# Designing a nanobody against an LprI-like domain

The target is the Lysozyme inhibitor LprI-like N-terminal domain-containing protein from Paracoccaceae.

Target sequence: MSEEDGGETTLGMSMCNNAEAEYWDKLLNEEYRETMVWAKASDQDDQEYFPGFANRANALRDAQRAWIAFRDAECALDYAVWGAGSMRHIAGTGCIMTLTAERTIQLRQKRGFFE

Starting nanobody, numbered sequentially along the chain: QVQLVESGGGLVQAGDSLRLSCAASGRTSSIAVMAWFRQAPGKEREFVAAISWDGGSTYYADSVRGRFTISKDNAKNTVNLRMNSLKSEDTAIYYCAAVDMYDEDMLGEPDLYNYWGQGTQVTVSS

Modelled complex:
């Protein structure tokens, strides 16, 4: 009886968060690959006359590496806030879903400004 | 988070074959690339092989090309390294690594990778 009221609802919400996060994971990986292609091509365009400004790929790589570390740490914090409480799974998976979706949009906007 | 666990290491004789496995767990949908690195005593960690998570692209260090094969088992979220014609210079700790970003120009750089396994020892004796 009690198992059905609390555990299944909490499990259901975290499973929905996970499914949505997996969807955005695929989109982020696609967007990052496309943004890296754009960055490398743009750097190549600058190489002959503006080589000191051909740094887009390196900056993108460094930014993404830092973002991955931030995502993992921030979502671990959201998970930890609830201790052993069942909400920890909802908070953690929700964090991953939200940050991943936001990052995908951010990268698309960076490239889209120049297209 | 992604967790990586290697298995399959051991002691073999030169010329033998060995298969290493790396099981990925956690949020594996984020992974873009998985790779194997190795480190012999007193040496720096060296790239061995990599595979894109979609399984479409494989990459090898020159020292292992033609002898080692990297492959992915999608059903088990596992990447395998089949090592044939082993030599004493293949003796090392082999590490599995993964990263959530695809950059084929940087696959040989350990600093690219966010997640690492604990390593498995491979020792090749004559």
């Amino acid at each position: 009886m009690s198992e059905e009221d609390g555990g299944e609802t909490t499990l259901g919400m975290s499973m929905c968060n996970n499914a949505e996060a997996e969807y955005w994971d695929k989109l982020l990986n696609e967007e990052y690959r496309e943004t890296m292609v754009w960055a490398k091509a743009s750097d190549q365009d600058d190489q002959e006359y503006f080589p000191g400004f051909a740094n887009r790929a390196n900056a993108l790589r460094d930014a993404q590496r830092a973002w991955i570390a931030f995502r993992d740490a921030e979502c671990a914090l959201d998970y930890a806030v609830w201790g052993a409480g069942s909400m920890r799974h909802i908070a953690g998976t929700g964090c991953i879903m939200t940050l991943t979706a936001e990052r995908t949009i951010q990268l698309r906007q960076k490239r889209g400004f120049f297209e | 988070q992604v967790q990586l666990v290697e298995s399959g290491g051991g002691l073999v004789q030169a010329g033998d074959s060995l298969r290493l496995s790396c099981a990925a767990s956690g949020r594996t949908s984020s992974i873009a690339v998985m790779a194997w690195f190795r480190q012999a005593p007193g040496k720096e960690r060296e790239f061995v092989a990599a595979i894109s998570w979609d399984g479409g692209s494989t990459y090898y260090a020159d020292s292992v090309r033609g002898r080692f094969t990297i492959s992915k088992d999608n059903a088990k979220n596992t990447v395998n390294l089949r090592m044939n014609s082993l030599k004493s210079e293949d003796t090392a700790i082999y590490y599995c690594a993964a990263v959530d970003m695809y950059d084929e120009d940087m696959l040989g750089e350990p600093d690219l990778y966010n997640y690492w396994g604990q390593g498995t020892q491979v020792t090749v004796s004559s």

All structures and outcomes here are computed predictions, not laboratory measurements.

## D103Y

What happens when the binder's D103, in CDR3, becomes tyrosine?

Result: The candidate ranks far below the starting design. D103 forms salt bridges with target K40 and R61, whereas the variant has no reliable pose. This basic patch probably needs the negative charge that tyrosine lacks.

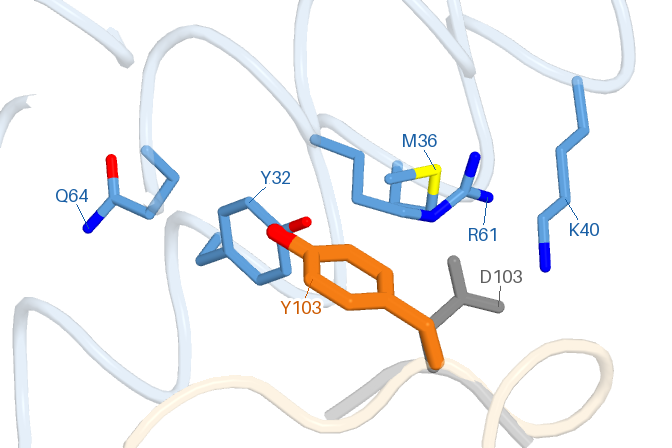
D103Y laid onto the earlier pose near target K40 and R61, with the old side chain gray, the new one orange and target residues blue. In every panel, a dashed line is a polar contact in that particular model; the text goes by what most predictions agree on, which may be fewer bonds.

## D100F + M101D + M106Y

How do these CDR3 substitutions fare together?

Result: They are predicted to be very harmful, leaving the binding mode uncertain. In the starting design, D100 pairs with target R71, M101 lies against target Y32, Q64 and R65, and M106 rests on target R61. Losing an ion pair and putting charge into a packing site could both hurt.

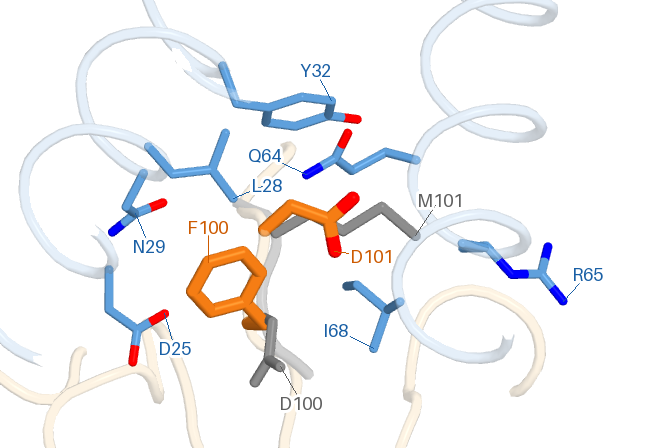
M101D and D100F with target Y32, Q64, R65 and I68.

## Y102F + N114H

What if CDR3 loses a hydroxyl and gains a histidine?

Result: This candidate is superior by the score and becomes the best design so far. F102 lies against target R33, as tyrosine did. H114 packs against target I68, which asparagine only grazed, and binder M101 adds contact with target R61. Closer packing may explain the gain, though neither substitution is isolated.

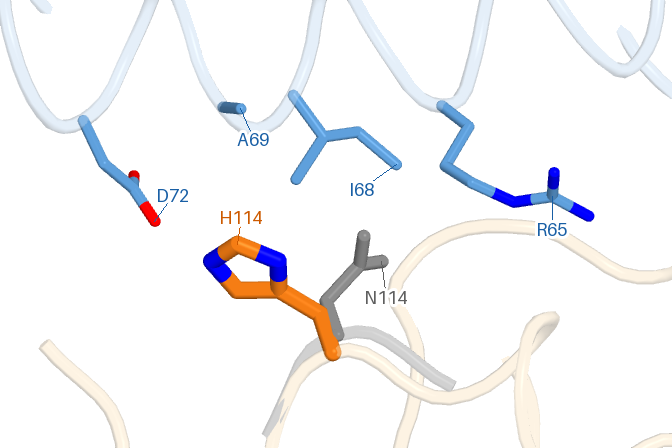
N114H with target R65, I68, A69 and D72.

## S30L + M101E + F102L

Can the binder take leucines in CDR1 and CDR3 along with a glutamate?

Result: A much weaker binder is expected, and no dependable pose emerges. Before the change, the S30 backbone hydrogen-bonds to target D25 and N29, F102 covers target R33, and M101 nestles among target Y32, R61, Q64, R65 and I68. An acid may suit that snug site poorly despite the nearby arginines.

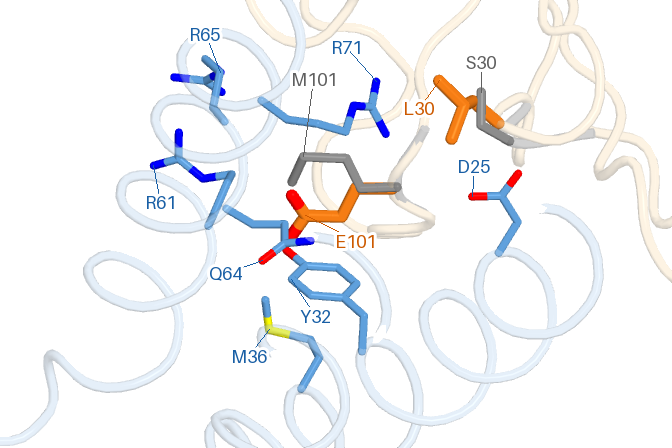
M101E and S30L laid onto the earlier pose, with target D25, Y32, Q64 and R65.

## D100E

Does lengthening this CDR3 acid by one carbon matter?

Result: The substitution is predicted to be helpful and is carried forward. E100 retains the salt bridge to target R71 but loses packing on target I68. Binder I31 gains a backbone hydrogen bond to target N29 and binder D103 meets target M36, while binder Y115 loses its hydrogen bonds to target R71 and D72. The extra reach may let the loops settle more comfortably.

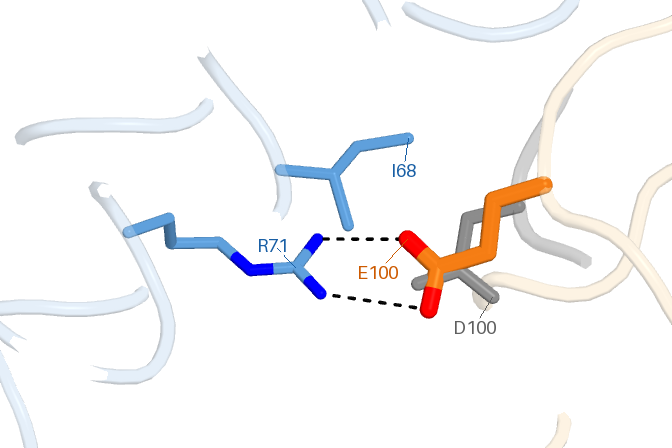
D100E with target I68 and R71.

## S30K

What does a lysine do at this CDR1 position?

Result: It is predicted to be harmless, with no clear gain, and is not kept. K30 preserves the backbone hydrogen bond to target N29 and adds packing on target D25. It also brings positive charge near target R71, which may offset the added contact.

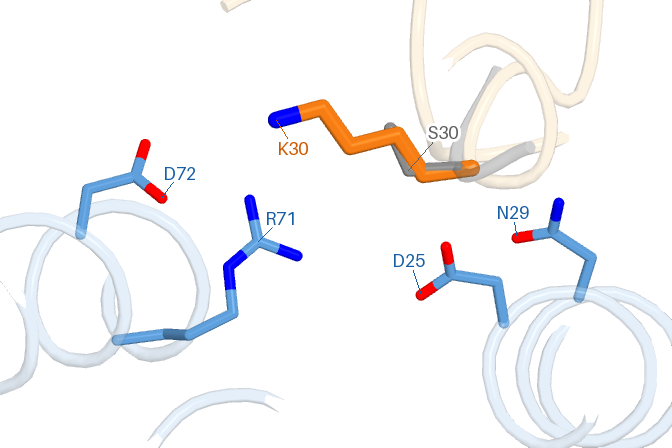
S30K with target D25, N29, R71 and D72.

## R27L + S29P + L112G

How does the binder respond to leucine and proline in CDR1, with glycine in CDR3?

Result: It ranks much lower and cannot be placed reliably. In the best design so far, R27 forms a salt bridge with target D25 and leans on target I96, S29 hydrogen-bonds to that same aspartate, and L112 only brushes target R65. Neither leucine nor proline offers D25 a polar side chain, a plausible cause.

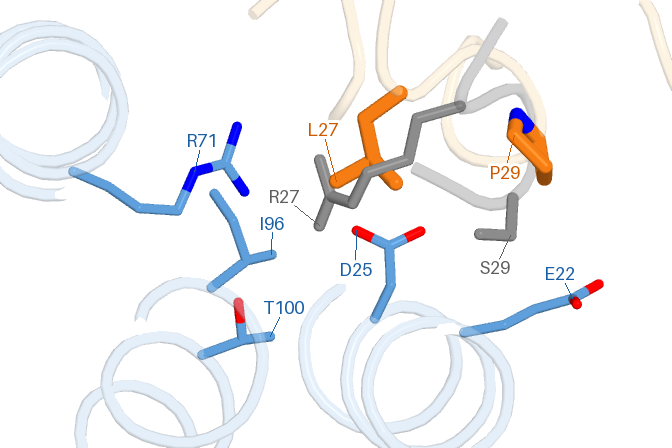
R27L and S29P with target E22, D25 and I96.

## R27G + D103S + E104R

What follows from changing charges in both CDR1 and CDR3?

Result: The candidate is far inferior by the score, with an unresolved pose. Glycine and serine cannot make the salt bridges from R27 to target D25 and from D103 to target K40 and R61. E104 only skirts target K40, but an arginine there could add repulsion.

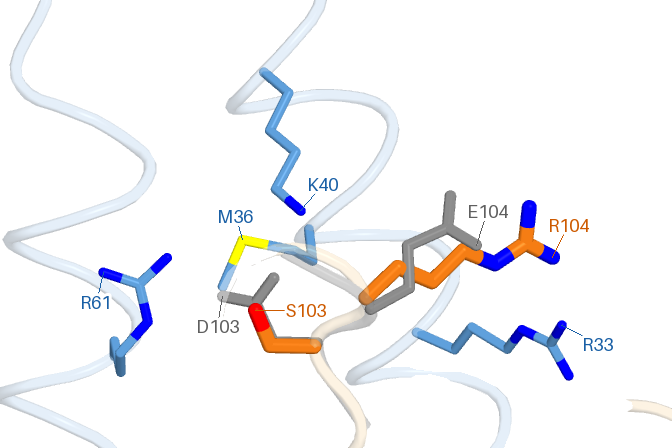
D103S and E104R laid onto the earlier pose, with target R33, M36, K40 and R61.

## R27I + F102Y + Y115E

How does isoleucine in CDR1 work with tyrosine and glutamate in CDR3?

Result: The combination is predicted to be severely harmful and yields no trustworthy pose. Isoleucine cannot reproduce the ion pair between R27 and target D25, a likely culprit. F102Y restores the original residue beside target R33, while Y115E puts an acid where tyrosine lightly contacts target R71 and D72.

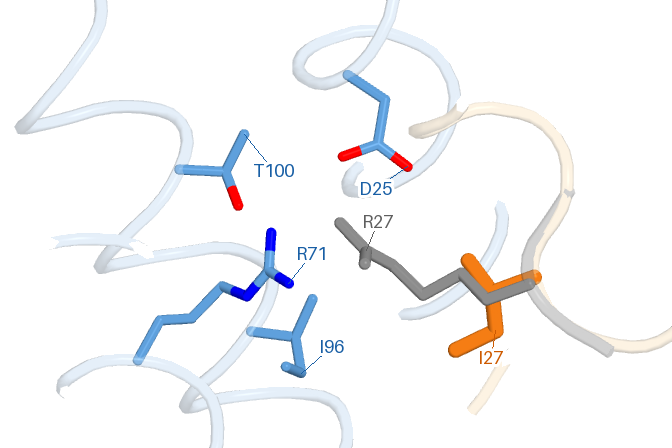
R27I laid onto the earlier pose, with target D25, R71 and I96.

## S29R + M101N + F102R

What if these CDR1 and CDR3 positions all become more polar?

Result: The ranking falls sharply and the pose becomes uncertain. Arginine may crowd the spot that little S29 occupies against target E22 and D25. Asparagine has less surface than M101 to offer target Y32 and I68, and R102 would face a like charge in target R33.

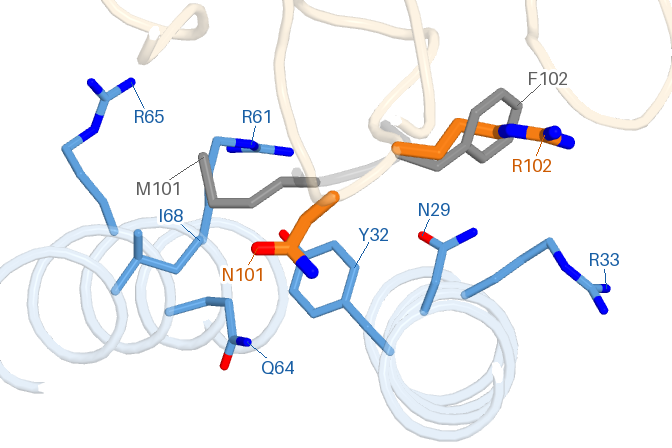
M101N and F102R with target Y32, R33, Q64, R65 and I68.

## R27H + D105Q

Can histidine and glutamine stand in for charged residues in CDR1 and CDR3?

Result: This is expected to be a far weaker binder, with no convincing placement. R27 pairs with target D25, and D105 with target K40. Histidine is mostly uncharged at neutral pH and glutamine is neutral, so both salt bridges are probably lost.

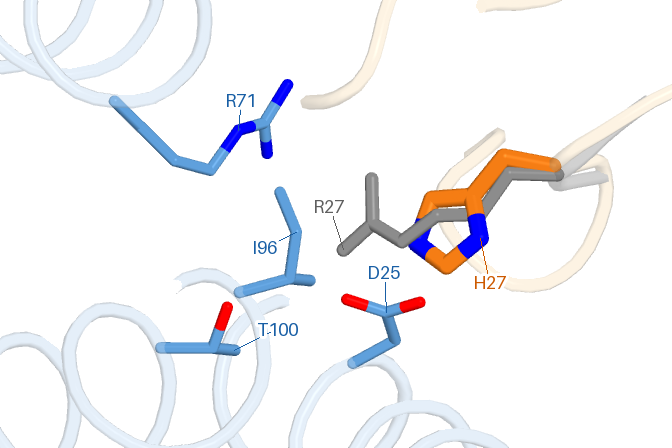
R27H laid onto the earlier pose, with target D25, R71 and I96.

## R27D + S29K

Can the positive charge move along CDR1, leaving an acid behind?

Result: The candidate ranks far lower and lacks a credible pose. R27 and S29 both engage target D25. An aspartate at binder position 27 would probably repel it, and the neighbouring lysine apparently cannot compensate.

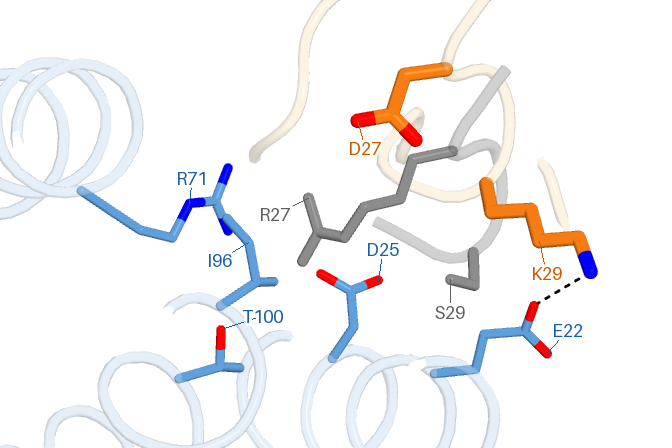
S29K and R27D with target E22, D25 and R71.

## E104D

What does shortening this CDR3 acid do?

Result: The ranking is essentially unchanged, so E104 stays. D104 forms a salt bridge with target K40, which glutamate scarcely reached. Binder D103 and D105 already pair with that lysine, so another partner may add little.

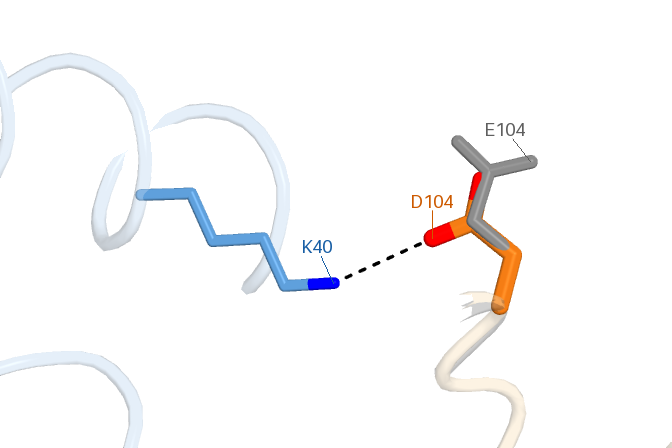
E104D with target K40.

## E100Y + M101F

How do adjacent aromatic residues fare in CDR3?

Result: They are greatly inferior by the score, and the pose is unreliable. Tyrosine lacks the charge that pairs E100 with target R71. A rigid phenyl ring may also fit less well than flexible M101 among target Y32, Q64, R65 and I68.

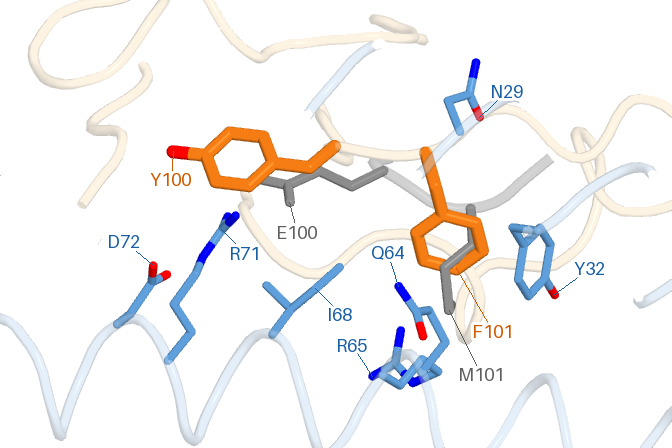
M101F and E100Y with target Y32, Q64, R65, I68 and R71.

## R27K + F102Y + L112Y

What about lysine in CDR1 and tyrosines in CDR3?

Result: The candidate ranks about level with the best design so far and is not adopted. Like arginine, K27 pairs with target D25 and packs against target I96, suggesting that a long, positive side chain is what counts. Y102 adds a hydrogen bond to target R33, and Y112 gains contacts with target R61 and R65, without net benefit.

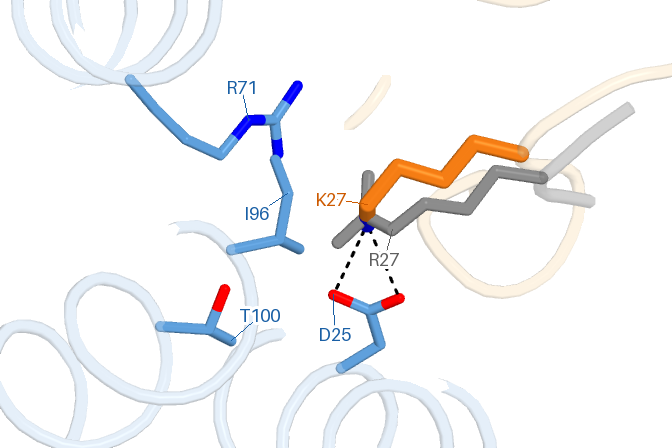
R27K with target D25, R71 and I96.

## S30K + D54Y + M106T

What comes of one substitution in each CDR?

Result: A stronger binder is expected, and all three are carried forward. Y54 trades the aspartate's salt bridge with target R33 for packing against target K26 and N29. The K30 backbone hydrogen-bonds to target D25, where serine's bonded to N29. T106 largely withdraws from target R61, while binder L112 settles against target R61 and R65. Since S30K alone changed little, the other substitutions probably contribute, but their shares are unknown.

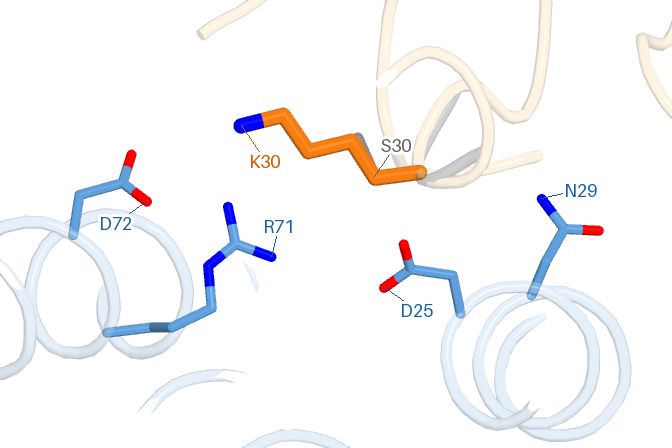
S30K with target D25, N29, R71 and D72.

## E100Q

What if this CDR3 acid becomes an amide of similar size?

Result: The substitution is predicted to be harmful, so E100 remains. Q100 hydrogen-bonds to target D25, N29 and R71, and binder K30 gains a salt bridge with target D72. These apparently do not repay the loss of the glutamate's salt bridge to target R71 and its packing on target I68.

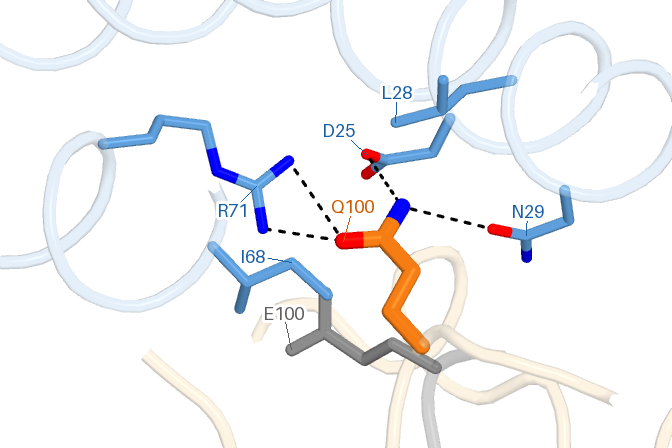
E100Q with target D25, N29, I68 and R71.

## S29G + D105E

How does glycine in CDR1 combine with a longer acid in CDR3?

Result: The pair ranks lower and is dropped. E105 keeps the salt bridge to target K40 and adds packing there. G29 gives up serine's hydrogen bond to target D25 and its packing on target E22 and D25, making it the likelier cause.

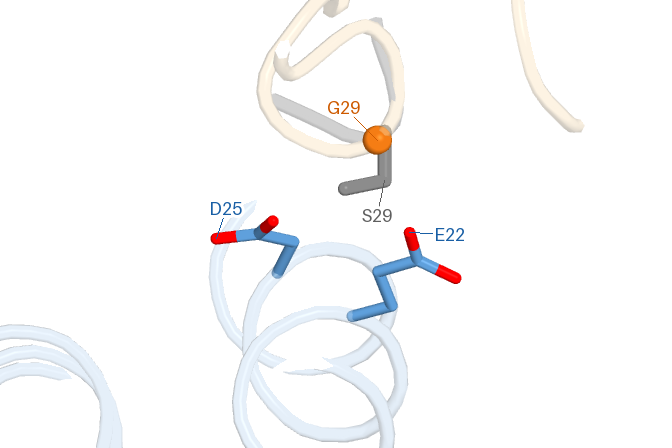
S29G with target E22 and D25.

## The final design

The best design overall carries S30K + D54Y + D100E + Y102F + M106T + N114H. It ranks far above the start, and its interface is predicted with confidence.

Final sequence: QVQLVESGGGLVQAGDSLRLSCAASGRTSKIAVMAWFRQAPGKEREFVAAISWYGGSTYYADSVRGRFTISKDNAKNTVNLRMNSLKSEDTAIYYCAAVEMFDEDTLGEPDLYHYWGQGTQVTVSS

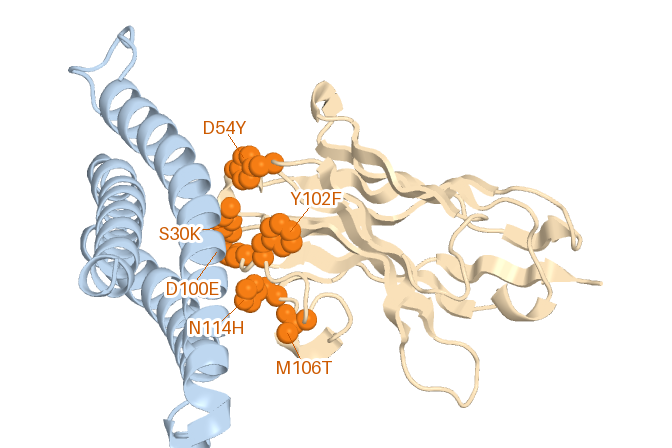
The final complex, with the target pale blue, the binder pale orange and side chains that differ from the start as orange spheres.

## What this target wants

The predictions favor matched charges along the target's helices. Binder position 27 wants arginine or lysine for target D25, supported by serine at 29. Position 100 wants an acid, preferably glutamate, for target R71. Aspartate at 103 meets target K40 and R61, with an acid at 105 reinforcing the link to K40.

For packing, the predictions favor methionine at binder position 101 against target Y32, Q64, R65 and I68, and an aromatic ring at 102 against target R33. Tyrosine at 54, against target K26 and N29, belongs to a successful combination.

Avoid neutralizing or reversing those charges, replacing binder S29 or M101, or assuming that extra contacts guarantee a gain. The single substitutions at binder positions 100 and 103 give the firmest evidence, while most other preferences are inferred from substitutions made together.